Binder design against the THUMP domain of a probable tRNA sulfurtransferase

The target is the THUMP domain of a probable tRNA sulfurtransferase from Halobacterium salinarum. Its binding site spans a helix, a neighbouring strand and nearby loops, with both hydrophobic and charged side chains.

Target sequence: GRAADAAADTFGVVSASPAVSVAPDLDAISDALAAAARAHYDGGAFAVDARRAGTHDFDSHDVNRVGGDAVWAAVEDDFQPVVDLDDPDITFFVEVRDAEAFVFLTH

Starting minibinder, 75 residues: GPLSPFGEAYERRYEEALEAFQAFLKENGLDMTIEELEAEMDIIDPFINDYAFGLEKDEAKALKYLELLKKRRAQ

The two are predicted to dock like this:
């Protein structure tokens, strides 16, 4: 229970943990994704899946491409990363709202 | 700079999704170029992203976006 119950009607339900809230811009999102990858990626296949609502100077396509590159860069020296958009071992989700973005992961 | 292997894979899937949606639109009477579709990304972004990830090939959603695009072009 964080403020999610009260905010769910406004922003939708945030369904995963751990979630990290950052500024809704590509640099902040990329940094959060890189940090999540360093903390949680242990090899295998990954994907980045971004959803966006509201008005931004980027779209979810930009987040997936740039964010995915950030995850790759964060782990490539220590692992042999594998990309699988269809059947990943781990998915890094990004939910972009007007005032904040959430970075989280599910299996 | 050059895309990572993830960026390249995602870009390819995104382009395929746009082409599939373009074909769907043409079959349903709306002939748009890829460039024209890219100009409408503020409307179709959520649908194209879902389609690129293979999560949903939902004809009902595609028809919804067809109608939105028709309304925009009628103005």
């Amino acid at each position: 229970g964080r403020a999610a119950d009260a905010a769910a009607d406004t922003f939708g339900v945030v369904s995963a943990s751990p979630a990290v809230s950052v500024a809704p811009d590509l640099d902040a999102i990329s940094d959060a994704l890189a940090a999540a990858a360093r903390a949680h990626y242990d090899g295998g296949a990954f994907a980045v899946d971004a959803r966006r609502a509201g008005t931004h100077d980027f779209d979810s396509h930009d987040v997936n491409r740039v964010g995915g590159d950030a995850v790759w860069a964060a782990v490539e020296d220590d692992f042999q990363p594998v990309v699988d958009l269809d059947d990943p071992d781990i998915t890094f989700f990004v939910e972009v709202r007007d005032a904040e973005a959430f970075v989280f992961l599910t299996h | 700079g050059p895309l990572s292997p993830f960026g390249e894979a995602y870009e390819r899937r995104y382009e395929e999704a746009l082409e599939a949606f373009q074909a769907f639109l043409k079959e349903n009477g709306l002939d748009m170029t890829i460039e024209e579709l890219e100009a409408e990304m503020d409307i179709i972004d959520p649908f194209i992203n879902d389609y690129a990830f293979g999560l949903e090939k939902d004809e009902a959603k595609a028809l919804k976006y067809l109608e939105l695009l028709k309304k925009r072009r009628a103005q």

The binder's first helix and the loop before it meet the target helix from H61 to W72, along with F46 to V48 and loop residues V83, L85 and D86. Its second helix lies mainly against target V48 to R52, D59 and S60. All structures and binding outcomes here are computed, not measured, and may be mistaken.

1. S4N/N49E/L55R edits the starting design, the initial running best. Binder S4 hydrogen-bonds to target D69, N49 bonds to target N64 and the A50 backbone, and L55 grazes target R51. The variant ranks about the same and is set aside. E49 bonds to target S60 and the R52 backbone, and R55 pairs with target D49, but binder D50 loses its salt bridge to R51. Gains and losses may cancel.

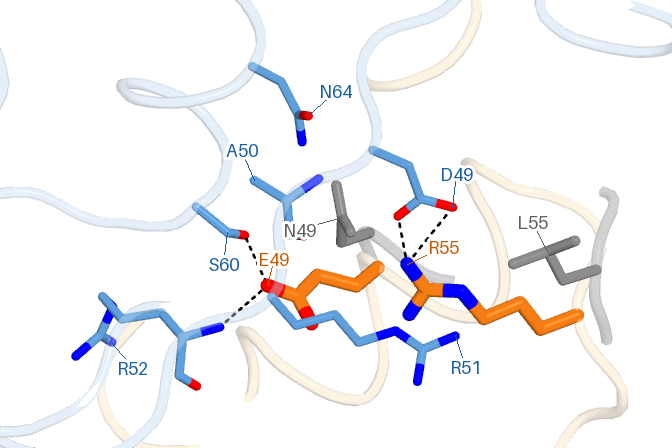
N49E and L55R near target D49, R51, R52 and S60, with old side chains gray, new ones orange and target residues blue. Throughout, dashed lines are the polar contacts of just the one model drawn; the description keeps to bonds found in a majority of the models.

2. Y14M replaces a first-helix tyrosine that rests against target H61. The edit is predicted to be harmless but brings no gain, so it is not kept. Methionine still reaches H61, suggesting that this contact does not require a ring.

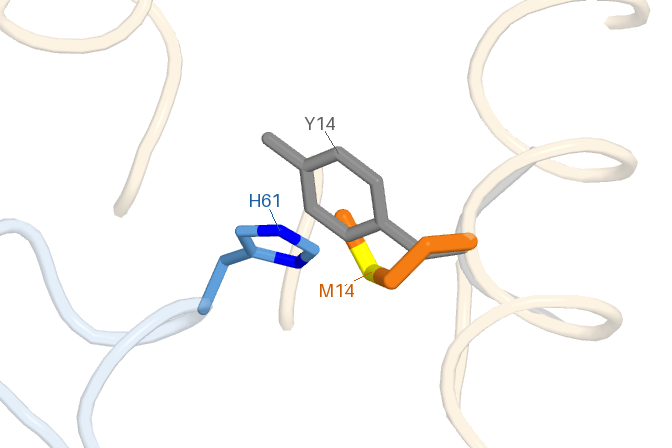
Y14M beside target H61.

3. D50W puts tryptophan in place of a second-helix aspartate that forms a salt bridge with target R51. The variant comes out level with the running best, which stands. The indole lies against R51, perhaps making up for the lost charge pair.

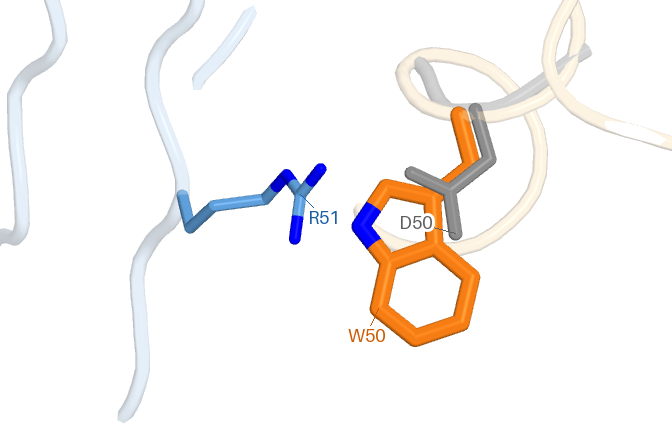
D50W beside target R51.

4. Y14F removes the hydroxyl from the binder ring touching target H61. The ranking hardly moves, and tyrosine stays. Phenylalanine makes the same contact, so the hydroxyl appears to contribute little.

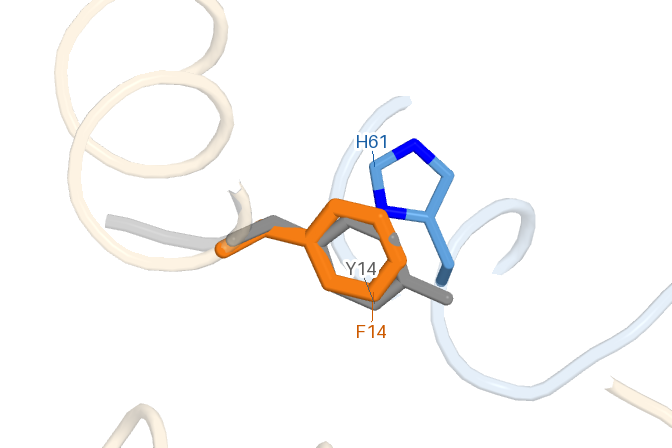
Y14F beside target H61.

5. Y10Q changes a first-helix tyrosine that lies across target H61, N64 and R65 and hydrogen-bonds to N64. The variant is a better predicted binder and becomes the running best. Glutamine still touches N64 and R65, without the H61 contact or the hydrogen bond. Binder F6 meanwhile trades target V48 and V83 for W72. A slimmer, flexible side chain may let the helix settle more favorably against this polar surface.

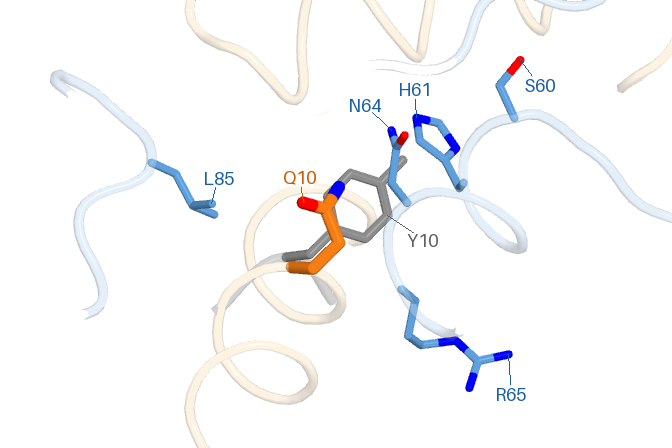
Y10Q among target H61, N64 and R65.

6. Y14F, now alongside Q10, again takes the hydroxyl off the ring next to target H61. The prediction is essentially unchanged, and the edit is not adopted. F14 holds the H61 contact, so the hydroxyl seems dispensable in this setting too.

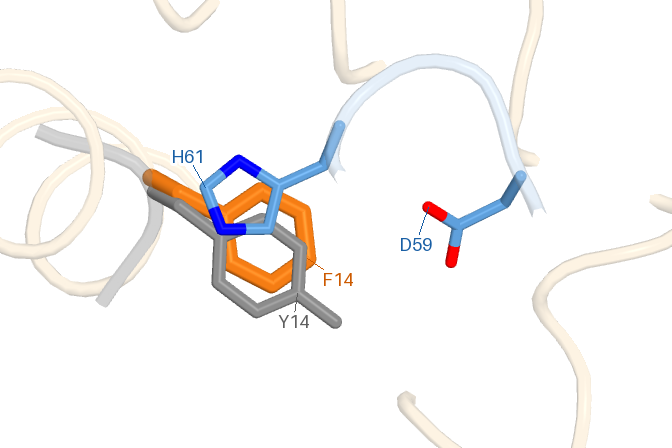
Y14F near target D59 and H61.

7. R13F replaces a first-helix arginine that touches target L85 and forms a salt bridge with D86. The variant ties with the running best, and arginine stays. F13 retains only L85, while binder Q10 gains contact with target H61 and L85. The added packing may offset the missing salt bridge.

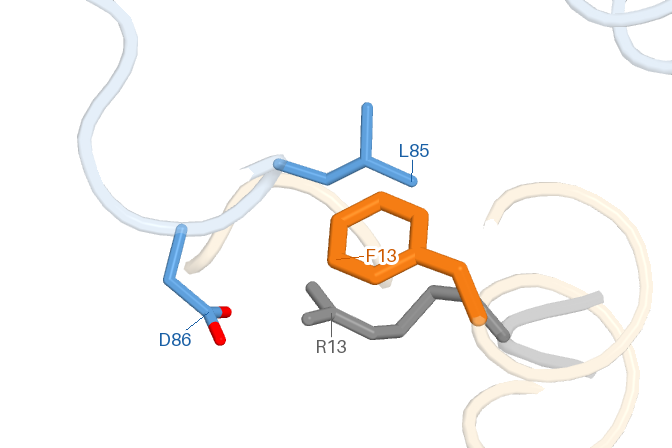
R13F beside target L85 and D86.

8. Q10Y/Y14F/G54N alters the glutamine against target N64 and R65, the tyrosine against H61, and a loop glycine with no lasting target contact. It ranks worse and is dropped. Y10 recovers its earlier contacts, N54 only brushes target R51, and binder F6 returns from target W72 to V48 and V83. Y10 is the likeliest cause, given variants 5 and 6, though G54N is not tested alone.

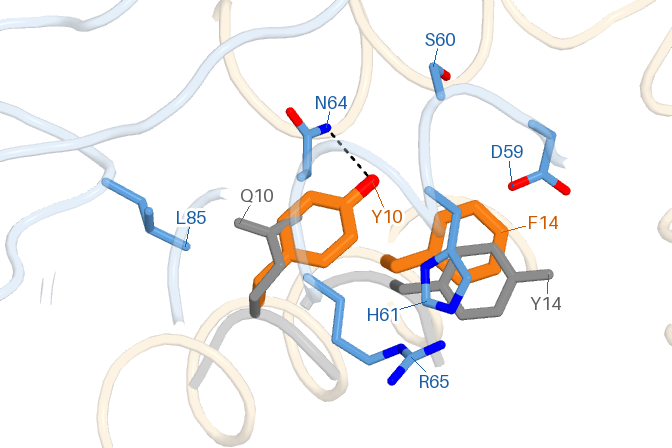
Q10Y and Y14F near target H61, N64 and R65.

9. N49Y replaces a second-helix asparagine that touches target S60 and hydrogen-bonds to N64 and the A50 backbone. It is neither superior nor inferior by the score, so N49 remains. Tyrosine bonds to target H61 instead, which suggests that this polar region offers alternative partners.

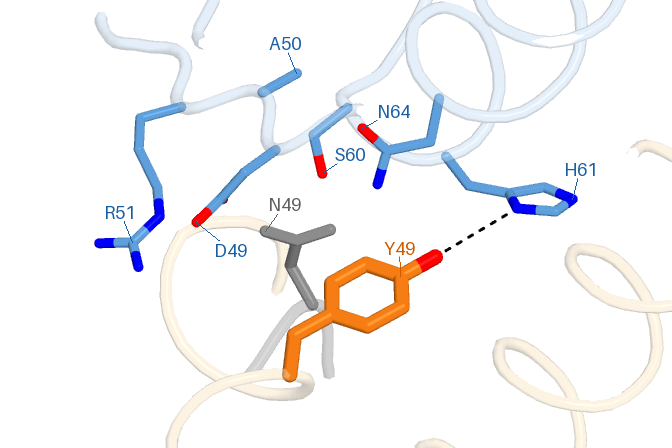
N49Y among target A50, S60, H61 and N64.

10. S4F changes the serine just before the first helix, which touches target W72 and bonds to D69 through both backbone and side chain. The edit is predicted to be harmful and is discarded. F4 contacts target D69, W72 and A73 but makes neither hydrogen bond, and binder F6 leaves W72. Covering a carboxylate with a nonpolar ring probably costs more than the new packing returns.

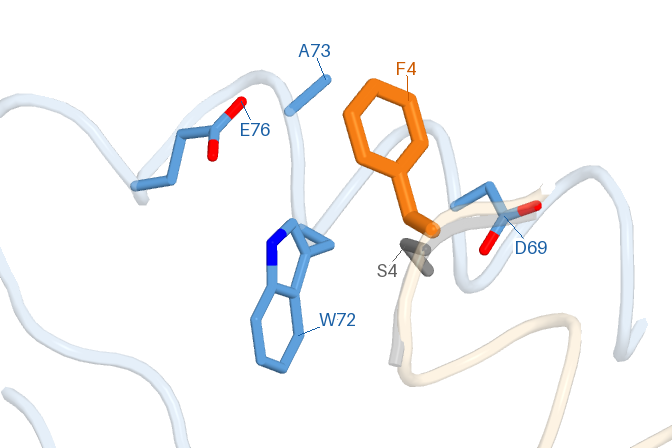
S4F near target D69, W72 and A73.

11. F6S/E11W/F53Y edits both helices. Binder F6 nestles among target F46, A47, G68, W72 and L85, E11 pairs with target R65, and F53 touches target N64. The variant comes out behind in the prediction and is not kept. S6 reaches target F46, G68 and V83, W11 meets H61 with no salt bridge, and Y53 meets L85. An underfilled hydrophobic pocket and the lost charge pair are both plausible causes.

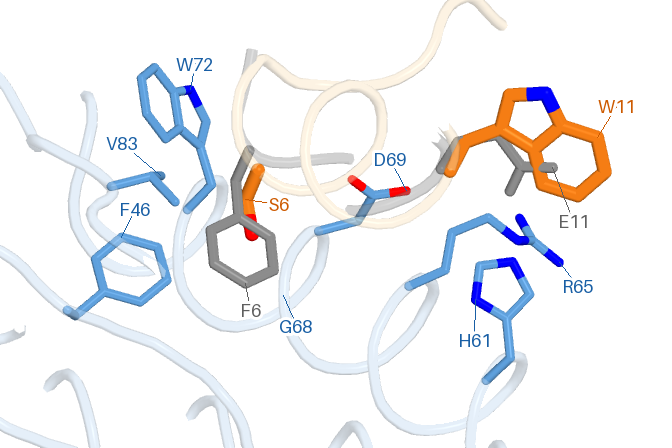
F6S and E11W near target F46, H61, R65 and W72.

12. F6S/D45S/L55E changes the same pocket phenylalanine, a second-helix aspartate that pairs with target R52 and hydrogen-bonds to S60, and a loop leucine without a stable target contact. This is a far poorer predicted binder, and the running best stands. The binder cannot be placed reliably on the target, so its new contacts are unknown. Losing a hydrophobic and a polar anchor together may be responsible, but the edits cannot be separated.

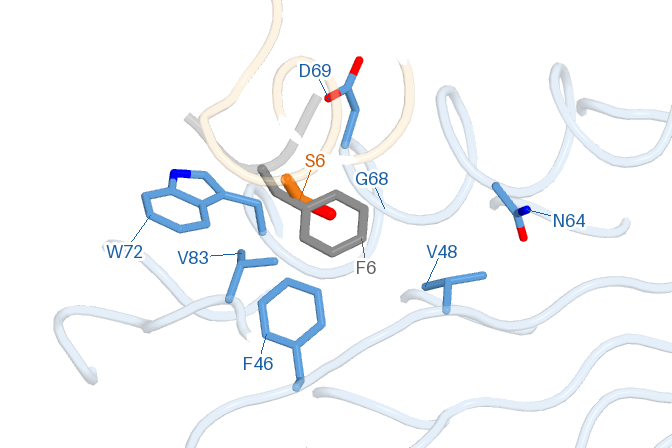
F6S with target F46, V48, G68 and W72.

13. D50R reverses the charge of the binder aspartate paired with target R51. It ranks about level and is not carried forward. Arginine forms a salt bridge with target D49 while sitting close to the positive R51, so attraction and repulsion may balance.

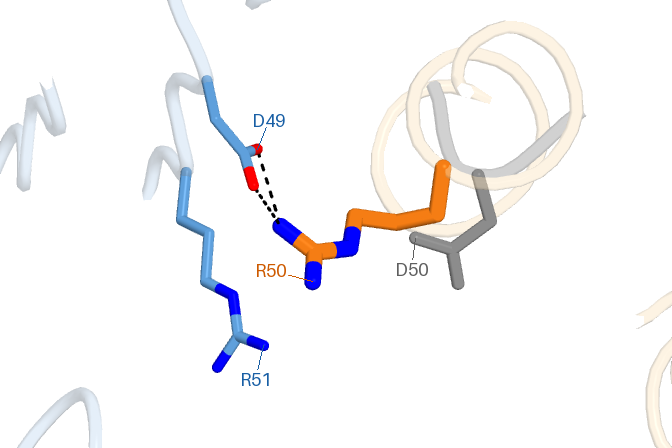
D50R beside target D49 and R51.

14. D50E lengthens that same partner of target R51 by one carbon. The variant ranks slightly worse, and D50 stays. Glutamate finds no consistent partner, and binder D42 loses a salt bridge to target R52. Since D50R also loses that bridge without penalty, the small cost more likely reflects position 50 leaving the strand, which aspartate, tryptophan and arginine all touch.

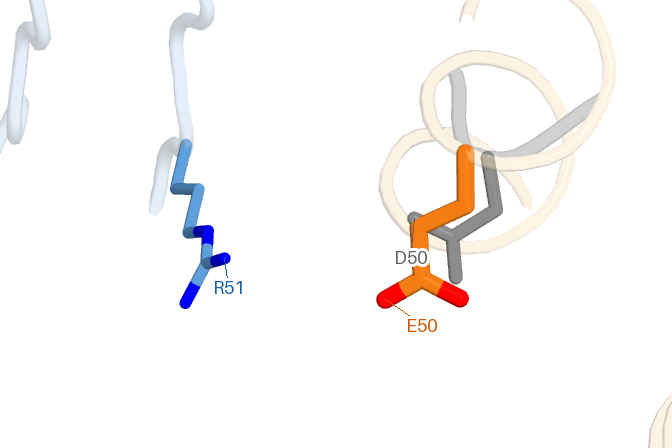
D50E near target R51.

15. L3W/R13F/I48T replaces a loop leucine against target R65, the arginine at target L85 and D86, and a second-helix isoleucine that does not regularly touch the target. Together the edits are predicted to be harmless, though none is kept. W3 stays on R65, F13 holds L85 without the D86 bridge, and T48 remains unengaged. As in variant 7, that bridge appears expendable.

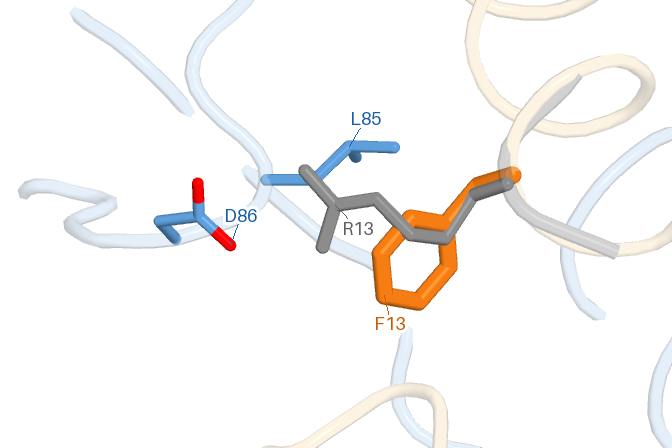
R13F with target L85 and D86.

16. Q10F puts phenylalanine where glutamine meets target N64 and R65. The variant is inferior by the score, so Q10 is retained. F10 adds contact with target H61, and binder F6 again exchanges target W72 for V48 and V83. Tyrosine produces the same shift, which points to the bulky ring, more than the hydroxyl, as the likely problem.

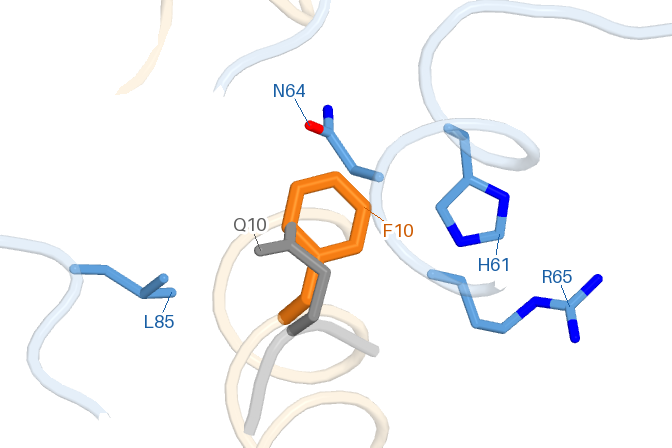
Q10F among target H61, N64 and R65.

17. M41N/I48Y/N49Y edits the second helix, where M41 touches target D59, I48 has no regular partner, and N49 bonds to target A50 and N64. The prediction shows no real change, and the running best stays. N41 only skims target R52 and D59, Y48 reaches H61, and Y49 hydrogen-bonds to target D49. These tyrosine contacts may compensate for the losses, which include salt bridges to target R51 and R52.

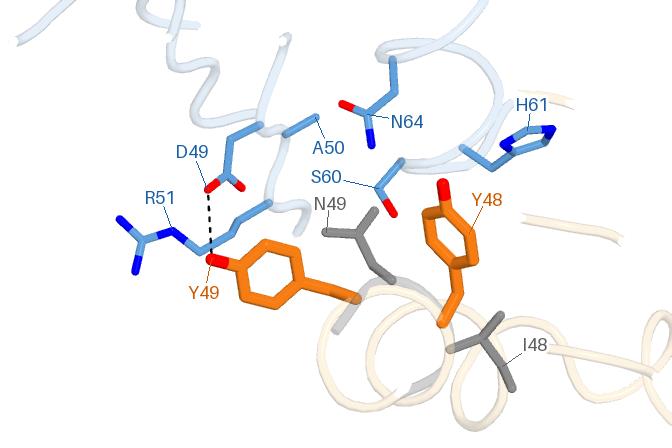
I48Y and N49Y near target D49, H61 and N64.

18. Y14F/L25A/F53M changes the tyrosine at target H61, a first-helix leucine with no persistent target contact, and the second-helix phenylalanine at target N64. The variant comes out ahead in the prediction, and all three edits enter the running best. F14 keeps H61, A25 stays unengaged, and M53 lies against target D49. Because Y14F alone is neutral, a better fit of flexible methionine or an internal effect of A25 is plausible, but the contacts do not settle it.

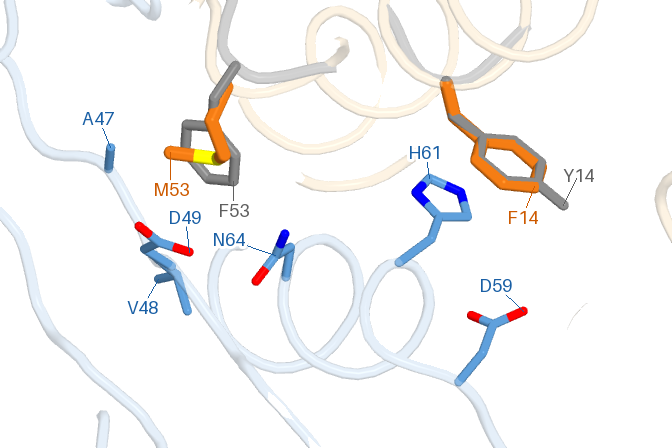
Y14F and F53M near target D49, H61 and N64.

19. A9E extends a first-helix alanine that scarcely reaches target V83 and L85. It ranks slightly better and is kept. Glutamate rests against both residues and forms no salt bridge, so the modest gain probably comes from its longer carbon chain meeting these hydrophobic side chains.

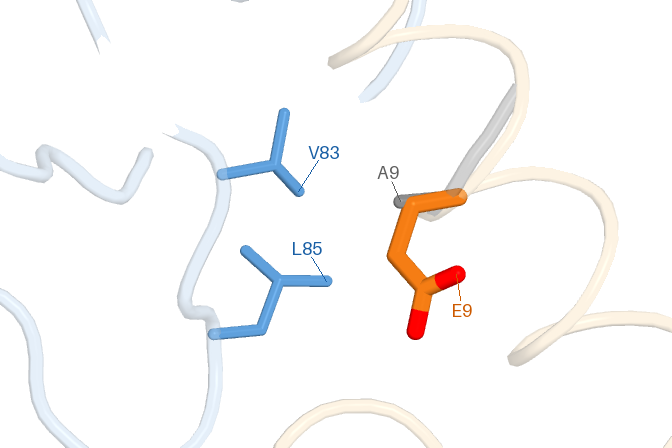
A9E beside target V83 and L85.

The best design overall carries A9E/Y10Q/Y14F/L25A/F53M. It is a far better predicted binder than the start, with moderate confidence in its modelled interface.

Final sequence: GPLSPFGEEQERRFEEALEAFQAFAKENGLDMTIEELEAEMDIIDPFINDYAMGLEKDEAKALKYLELLKKRRAQ

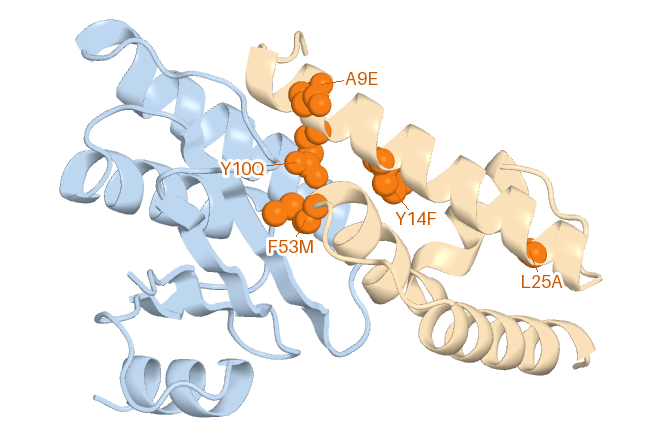
The final complex, with the target pale blue, the binder pale orange and side chains that differ from the start as orange spheres.

The predictions favor a binder anchored through both helices. At the start of the first, they favor a small polar residue at position 4 to bond with target D69, and a large hydrophobe such as F6 among target F46, G68, W72 and L85. On the second, they favor keeping D45 against target R52 and S60, although F6 and D45 are only ever edited in combination with other positions. The clearest single preference is for glutamine at binder position 10, against target N64 and R65. Glutamate at position 9 adds a little by reaching target V83 and L85, while F14, A25 and M53 are supported only as a group.

Binder positions 13, 14, 49 and 50 tolerate quite different side chains, apart from a slight predicted cost for glutamate at 50. The predictions argue against an aromatic ring at position 4 or 10, and against shrinking F6 along with other interface changes, above all when D45 is also removed.